Biochemist: Let's go through a small designed protein meant to bind a response regulator receiver protein from *Sphaerobacter*. I'll name edits one at a time, and you judge each against the best design so far, the parent sequence.
Target sequence: MSRILVVEDEPNLAQALGEYLSELGYVVEVVAHGEQAVKRATAAPPDLIVMDLMMPHLNGGEAARMLRQHAHTASIPIIAISALGNADELASVLPIDALLHKPFDLDELGEAVTTRVPPRFETPATAQPGEA
Starting binder, our first parent sequence: MEIKVDLFYNPRKGYAWLMVEFRSEDGLKSRVVRMPVEEAERKFDELVRALRERRVVRERARERRNIRSVRFLLSEGPFRSAEEFEEFLEAIL

Backbone model:
């Protein structure tokens, strides 16, 4: 099963994102801090990371750089989320694979994730015959 | 100013997420709440209707799968402050 690590310190948003990605067919873990993100990804590498750049303690940019330093996590796609007005400039110097500006559509997140790592479930071809 | 209202339902759990985000010059304010699907649908419709009454410049609506989304671009600040927007949300949510 494709595994996603969501790193977001606002609890309701983190849970909503996790549930959305689970409905797309991913196994989702949620952590609130960049330090936890590095620890969890190192212990059990996810297939993709969704990470807010603005977090207390260890920010998302620092977490991304740390993940790139370890062989087991260096190639994991990172989709960053930012409310910053200068987020595009930050993204150009950070080792991330995509940036979503808040406010973003959940469909935008879903598309960014699915194009990089497919979910474990196939398309629902067996469900199509009755849906005209 | 930009406001986004999302309704995301979790069909397996019988509730929905109502997610409201407000971007102003001072940054982003968000309110994300979980409630029963029927209540979430009523509050989504109430929020959208109330925002339409406030001189919206542009409105973009999307519906796909388990998501309804409306984005408003407000030209002249129908809310004078983030505090006024929070009061507006509190009256509906």
């Amino acid at each position: 099963m494709s595994r996603i690590l969501v790193v977001e310190d606002e609890p309701n948003l983190a849970q909503a994102l996790g549930e959305y990605l689970s409905e797309l067919g991913y196994v989702v873990e949620v952590v609130a801090h960049g330090e936890q993100a590095v620890k969890r990804a190192t212990a059990a590498p996810p297939d993709l990371i969704v990470m807010d750049l603005m977090m207390p303690h260890l920010n998302g940019g620092e977490a991304a750089r740390m993940l790139r330093q370890h062989a087991h996590t260096a190639s994991i796609p990172i989709i960053a989320i930012s409310a910053l007005g200068n987020a595009d400039e930050l993204a150009s110097v950070l080792p991330i694979d995509a940036l979503l500006h808040k406010p973003f559509d959940l469909d935008e997140l879903g598309e960014a994730v699915t194009t990089r790592v497919p979910p474990r479930f196939e398309t629902p071809a067996t469900a199509q015959p009755g849906e005209a | 100013m930009e406001i986004k209202v999302d309704l995301f339902y979790n069909p397996r759990k019988g509730y929905a997420w109502l997610m409201v985000e407000f971007r102003s010059e001072d940054g982003l304010k968000s309110r994300v709440v979980r409630m029963p699907v029927e209540e979430a649908e009523r509050k989504f419709d109430e929020l959208v209707r109330a925002l339409r009454e406030r001189r919206v410049v542009r409105e973009r609506a999307r519906e796909r799968r388990n998501i309804r989304s409306v984005r408003f671009l407000l030209s002249e600040g129908p809310f004078r402050s983030a505090e006024e927007f929070e009061e507006f949300l509190e009256a509906i949510l």
How does it sit?

Structural biologist: Every structure and binding effect here comes from a prediction model scoring the interface; none was measured. In the modelled complex, the binder's strands cover two neighbouring areas of the target. One is the 102-105 loop, where binder K4, E21 and R23 lie against P103, and R62 and R71 form salt bridges with D105. The other is helical: binder F8 rests against E19, Y20 and L106, W17 covers N12, Q15, A16 and E19, and V32 meets N12 and L13. Binder D6 sits near target D105, an unfavourable pairing of like charges.

Biochemist: The first candidate has two edits, K4->L on strand 1 and E21->Q on strand 2. Should the pair be considered a gain-of-binding variant?

Structural biologist: Yes, it is predicted to gain binding, and it becomes the parent sequence. L4 still lies against target P103, F104 and D105, but gives up lysine's hydrogen bond to the F104 backbone. Q21 keeps touching P103 and makes its own hydrogen bond to that backbone. Glutamine's neutral, polar side chain may suit this spot better than glutamate's negative one, but the edits came together, so neither earns the credit alone.

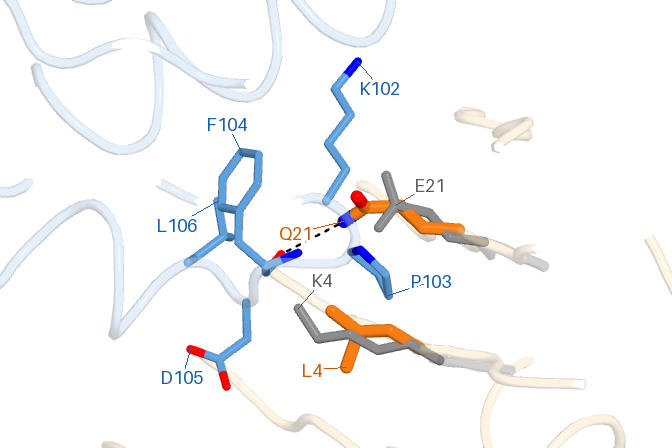
Binder edits K4->L and E21->Q (old side chains gray, new ones orange) beside target K102, P103, F104, D105 and L106 (blue). Each close-up shows one of several predicted models, with close polar atoms joined by dashes; the text goes by what most predictions agree on, which may be fewer bonds.

Biochemist: Next, L4->R on strand 1 with P11->S in the following loop. Does this pair favour binding or disfavour it?

Structural biologist: It disfavours it, by prediction, so the parent sequence stands. R4 keeps leucine's contacts and adds a salt bridge with target D105. S11 only grazes target E23, which P11 had rested against. The smaller side chain's lost contact may contribute, but the two effects can't be separated.

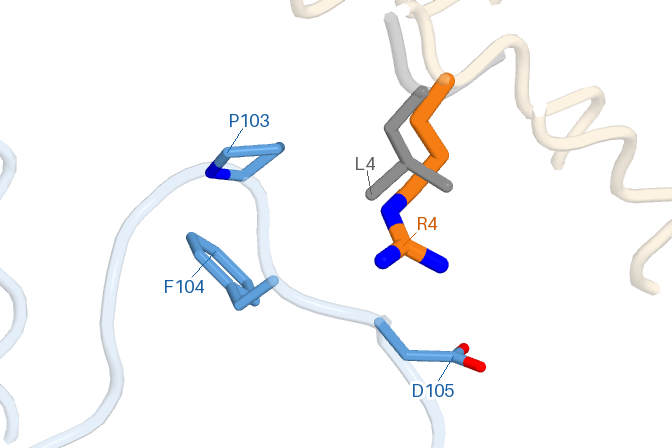
Binder edit L4->R beside target P103, F104 and D105.

Biochemist: Verdict on S30->L, on strand 3?

Structural biologist: Beneficial, the model predicts, and it is carried forward. S30 had no steady contact with the target, whereas L30 lies against target L13. A greasy side chain meeting another is a likely reason for the gain.

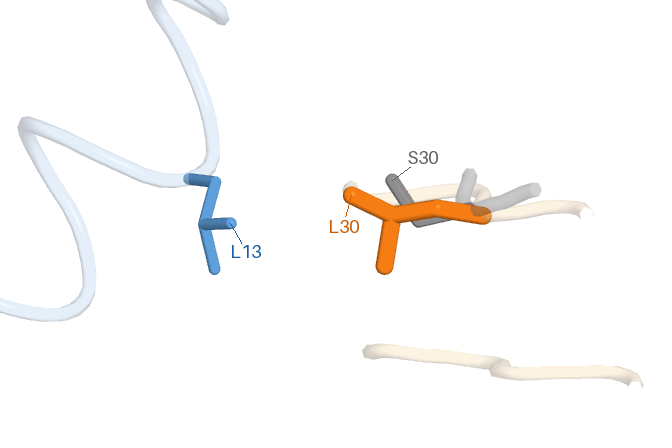
Binder edit S30->L beside target L13.

Biochemist: Now two strand 1 edits together, L4->K and F8->H. Should that candidate be considered a gain-of-binding variant?

Structural biologist: No, it is predicted to lose binding, and by a large margin. The parent sequence is unchanged. F8 had been resting against target E19, Y20 and L106. The model doesn't place the double variant dependably, so its new contacts can't be read. Histidine is more polar than phenylalanine and may fit this partly greasy site less well, but this candidate alone can't say which edit does the harm.

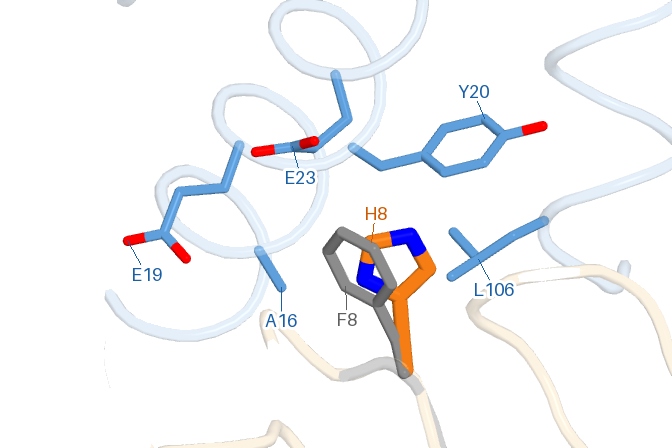
Binder edit F8->H, laid onto the earlier design's pose, beside target A16, E19, Y20, E23 and L106.

Biochemist: R71->A, on strand 5. Does it favour binding or disfavour it?

Structural biologist: It disfavours it, according to the prediction, and is dropped. In the parent sequence, R71 hydrogen-bonds to the backbone of target P103 and forms a salt bridge with E108. A71 makes no steady contact. Binder R64 picks up a salt bridge with target E111, but that doesn't make up the difference. Losing a charged side chain beside an acidic residue is the probable cause.

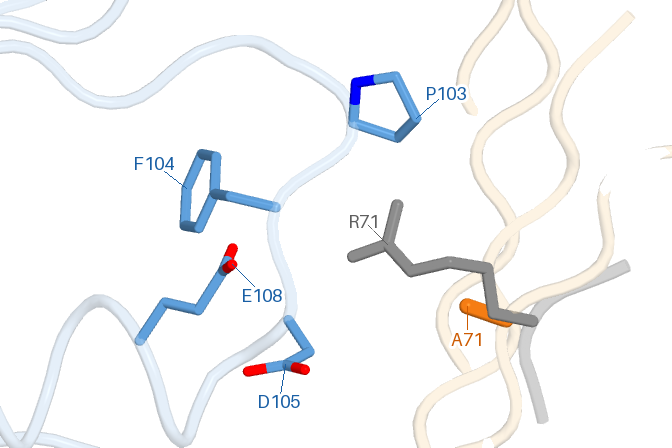
Binder edit R71->A beside target P103, F104, D105 and E108.

Biochemist: Verdict on V32->Y, on strand 3?

Structural biologist: Detrimental, and severely so in the prediction; V32 stays. Y32 keeps the backbone hydrogen bond to target N12 and still touches N12 and L13. Around it, though, binder L30 loses target L13 and L28 loses P103. The much larger side chain may be crowding its neighbours.

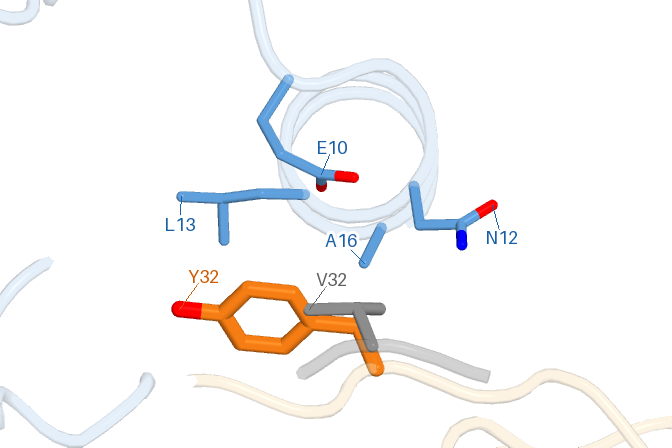
Binder edit V32->Y beside target E10, N12, L13 and A16.

Biochemist: R34->L, also on strand 3. Should it be considered a gain-of-binding variant?

Structural biologist: No, a large loss of binding is predicted, so R34 remains. That is surprising, because R34 only skims target Q15 and E19. The variant's pose isn't settled enough to read, so the contacts don't explain the size of the drop.

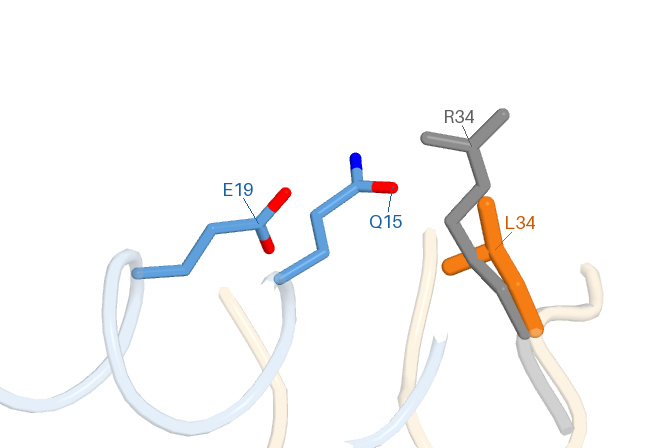
Binder edit R34->L, laid onto the earlier design's pose, beside target Q15 and E19.

Biochemist: R12->N, in the loop after strand 1. Does it favour binding or disfavour it?

Structural biologist: Neither, it seems; predicted binding is about the same, and the parent sequence keeps R12. The arginine's salt bridge with target E23 disappears, and N12 has no steady contact. That salt bridge apparently adds little here.

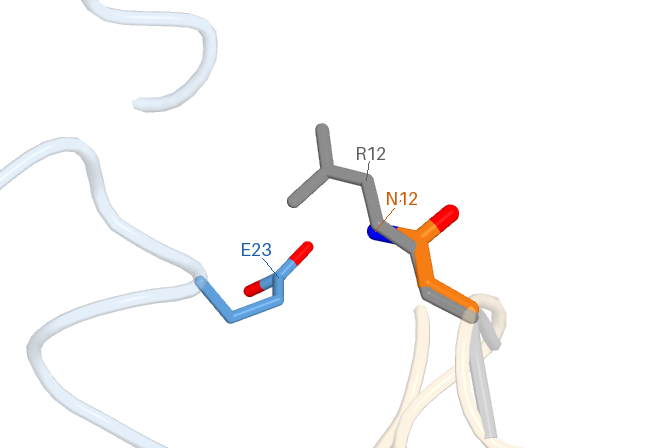
Binder edit R12->N beside target E23.

Biochemist: Verdict on Q21->H, on strand 2?

Structural biologist: Detrimental, with a large predicted loss, so Q21 stays. The glutamine touches target P103 and hydrogen-bonds to the backbone of F104. With histidine the model gives no dependable placement, so we can't see which contacts survive, or why the drop is so large.

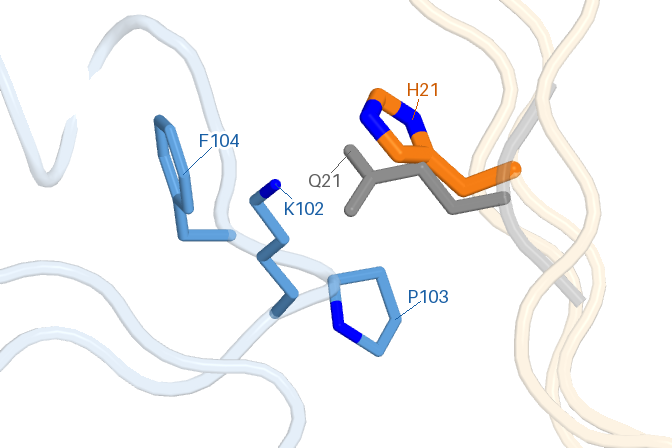
Binder edit Q21->H beside target K102, P103 and F104.

Biochemist: L4->K again, this time alone. Should it be considered a gain-of-binding variant?

Structural biologist: No, binding is predicted to be neutral, and L4 is kept. K4 holds leucine's contacts with target P103, F104 and D105 and adds a salt bridge with D105, while binder R71 loses its salt bridge with E108. One charge pairing may simply offset the other. The result also bears on the earlier pair with F8->H, which was made from this same parent sequence: lysine alone does no clear harm, so suspicion falls on the histidine.

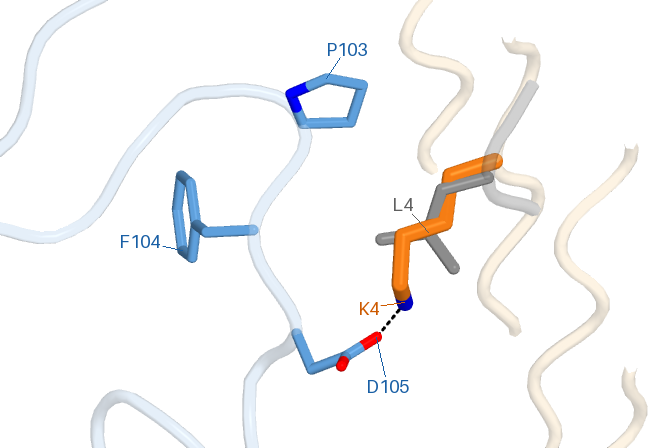
Binder edit L4->K beside target P103, F104 and D105.

Biochemist: A pair next: F8->K on strand 1 and Q21->Y on strand 2. Does it favour binding or disfavour it?

Structural biologist: It disfavours it, by prediction, and neither edit is kept. K8 still touches target Y20 and L106 and forms a salt bridge with E23, but no longer covers E19. Y21 stays against P103 without glutamine's hydrogen bond to the F104 backbone. That missing bond may matter, though this candidate can't divide the blame.

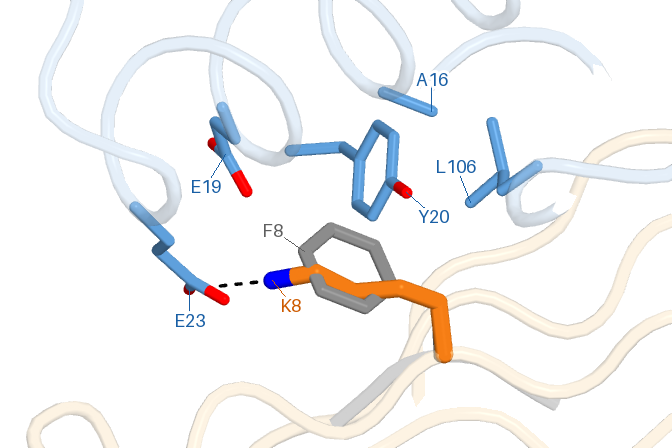
Binder edit F8->K beside target A16, E19, Y20, E23 and L106.

Biochemist: Verdict on L4->V with W17->Q, on strands 1 and 2?

Structural biologist: Detrimental, the model predicts, so L4 and W17 remain. V4 makes the same contacts as leucine. Q17 keeps a hydrogen bond to target E19 but gives up the broad contact W17 had with N12, Q15, A16 and E19. Losing that large aromatic surface is the likelier reason, though the edits weren't tested separately.

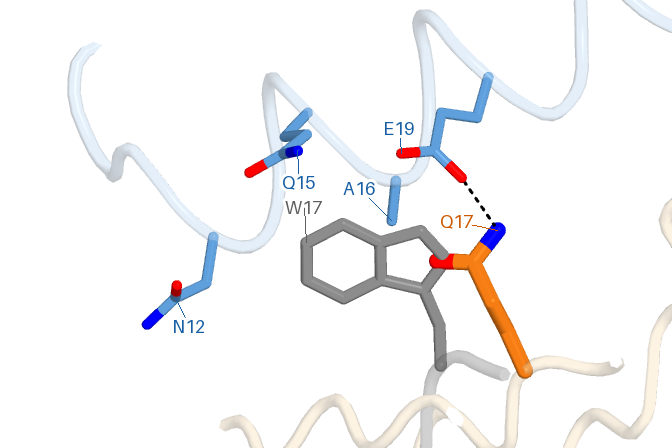
Binder edit W17->Q beside target N12, Q15, A16 and E19.

Biochemist: N10->R, near the end of strand 1. Should it be considered a gain-of-binding variant?

Structural biologist: Yes, it is predicted to gain binding, and R10 joins the parent sequence. N10 merely skims target E19 and E23; R10 lies against both and forms salt bridges with them. A positive side chain facing two negative ones is a reasonable explanation.

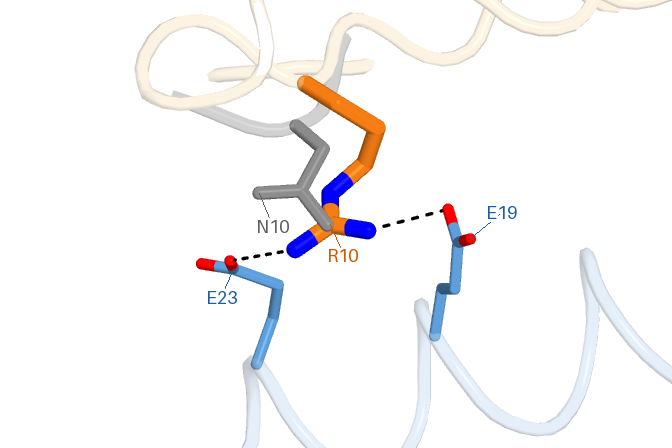
Binder edit N10->R beside target E19 and E23.

Biochemist: Q21->Y by itself, on the new parent sequence. Does it favour binding or disfavour it?

Structural biologist: It disfavours it, with a large predicted loss, and Q21 stays. Y21 touches target K102 and P103, but the hydrogen bond to the F104 backbone is gone. Binder R23 also loses its bond to the backbone of A83. New salt bridges from binder R62 and R64 to target E111 don't rescue it. The lost hydrogen bonds probably count, and tyrosine at 21 now looks harmful without any partner edit.

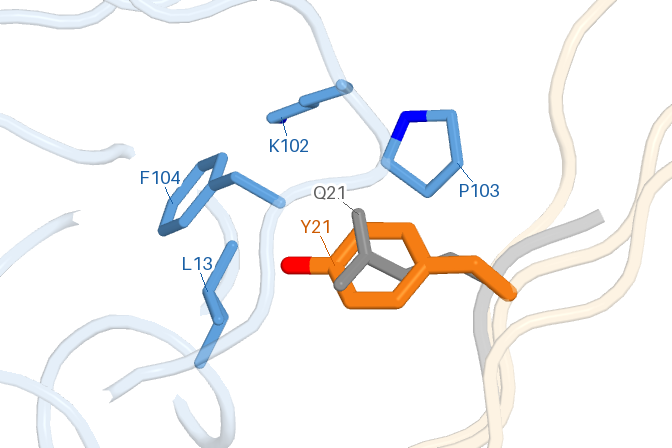
Binder edit Q21->Y beside target L13, K102, P103 and F104.

Biochemist: R12->N once more, now with R10 nearby. Verdict?

Structural biologist: Neutral, by prediction, so R12 stays. In this parent sequence R12 has no steady contact with the target, and neither does N12. There is little to lose at this position.

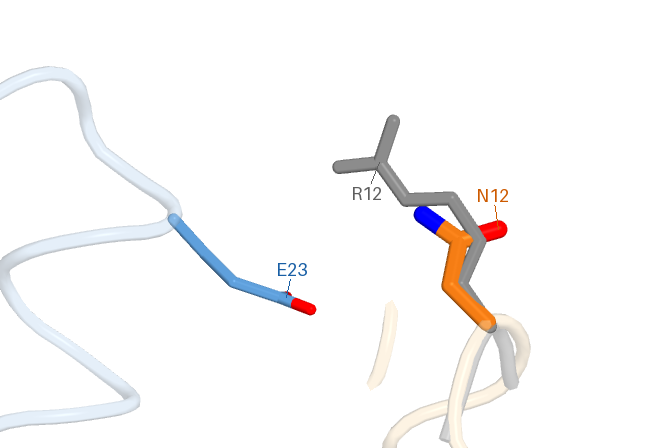
Binder edit R12->N beside target E23.

Biochemist: M19->I, on strand 2. Should it be considered a gain-of-binding variant?

Structural biologist: Yes, a gain in binding is predicted, and I19 is carried forward. Its own contacts don't explain why: M19 rests against target L106, while I19 only grazes L13, A16 and L106. Binder R71 does gain a salt bridge with target D105, which may help.

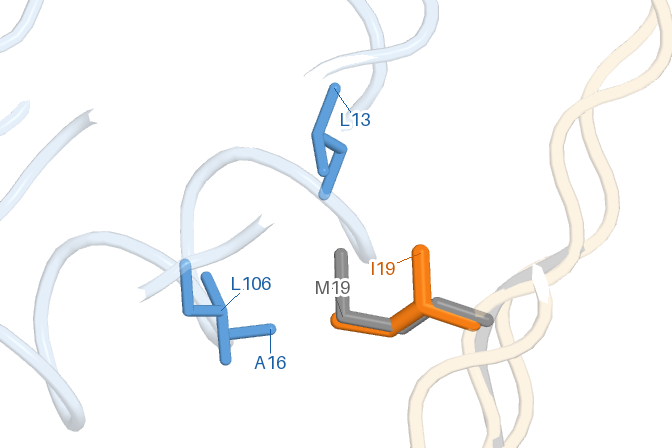
Binder edit M19->I beside target L13, A16 and L106.

Biochemist: F8->Y, on strand 1. Does it favour binding or disfavour it?

Structural biologist: Neither, it seems; the predicted change is negligible, and F8 is retained. Y8 keeps every phenylalanine contact, with target E19, Y20, E23 and L106, and adds hydrogen bonds to E23 and to the backbone of E19 and Y20. Those extra bonds bring no visible benefit, and the contacts don't say why.

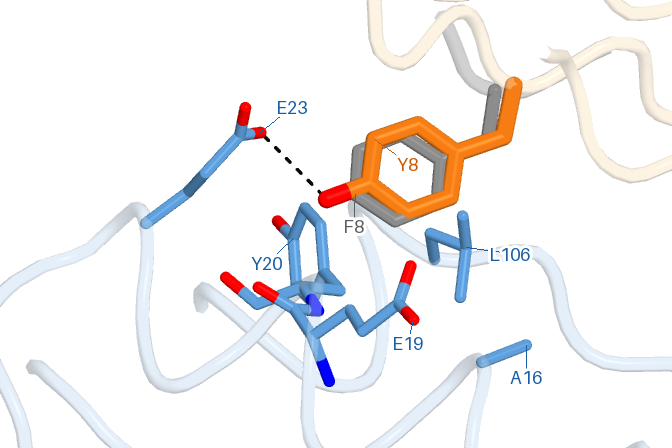
Binder edit F8->Y beside target A16, E19, Y20, E23 and L106.

Biochemist: So which design comes out best overall?

Structural biologist: The current parent sequence, carrying K4->L, E21->Q, S30->L, N10->R and M19->I. Its predicted binding is far better than the starting design's.
Best design: MEILVDLFYRPRKGYAWLIVQFRSEDGLKLRVVRMPVEEAERKFDELVRALRERRVVRERARERRNIRSVRFLLSEGPFRSAEEFEEFLEAIL

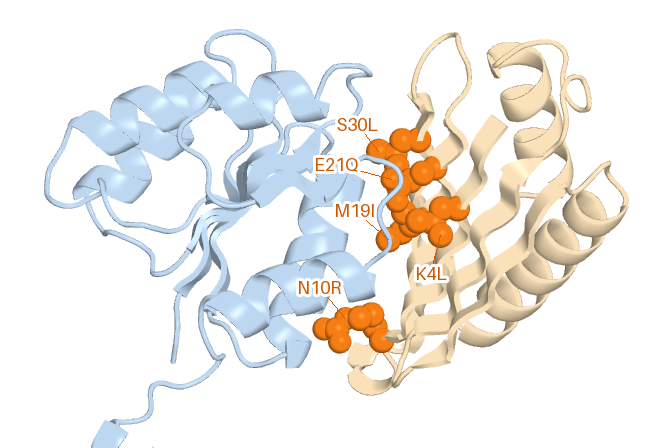
The whole final complex, with the target pale blue, the binder pale orange and the side chains that differ from the start as orange spheres.

Biochemist: What does this target want from a binder, then?

Structural biologist: Around the 102-105 loop, the predictions favour glutamine at binder position 21, touching P103 and bonding to the F104 backbone; histidine and tyrosine there both cost a great deal. They also favour arginine at 71, close to D105 and E108. Position 4 is more tolerant, with leucine and lysine about equal.

Along the helices, they favour arginine at 10, facing E19 and E23, and leucine at 30, against L13. At 8, an aromatic side chain works, phenylalanine or tyrosine alike, while histidine looks poor and lysine remains unresolved. Tryptophan at 17 seems worth keeping, though its replacement was only tried alongside another edit.

Biochemist: And what should be avoided?

Structural biologist: Tyrosine at 32, where valine fits beside N12 and L13, and leucine at 34, even though the arginine there barely reaches the target. Isoleucine is favoured over methionine at 19, for reasons the contacts leave open. Nor does every added contact pay: the salt bridge from R12 to E23 could go at no clear cost, and tyrosine's extra hydrogen bonds at 8 brought nothing. Positive charge is predicted to help at 10 and 71, but that isn't a rule for every position near an acidic residue.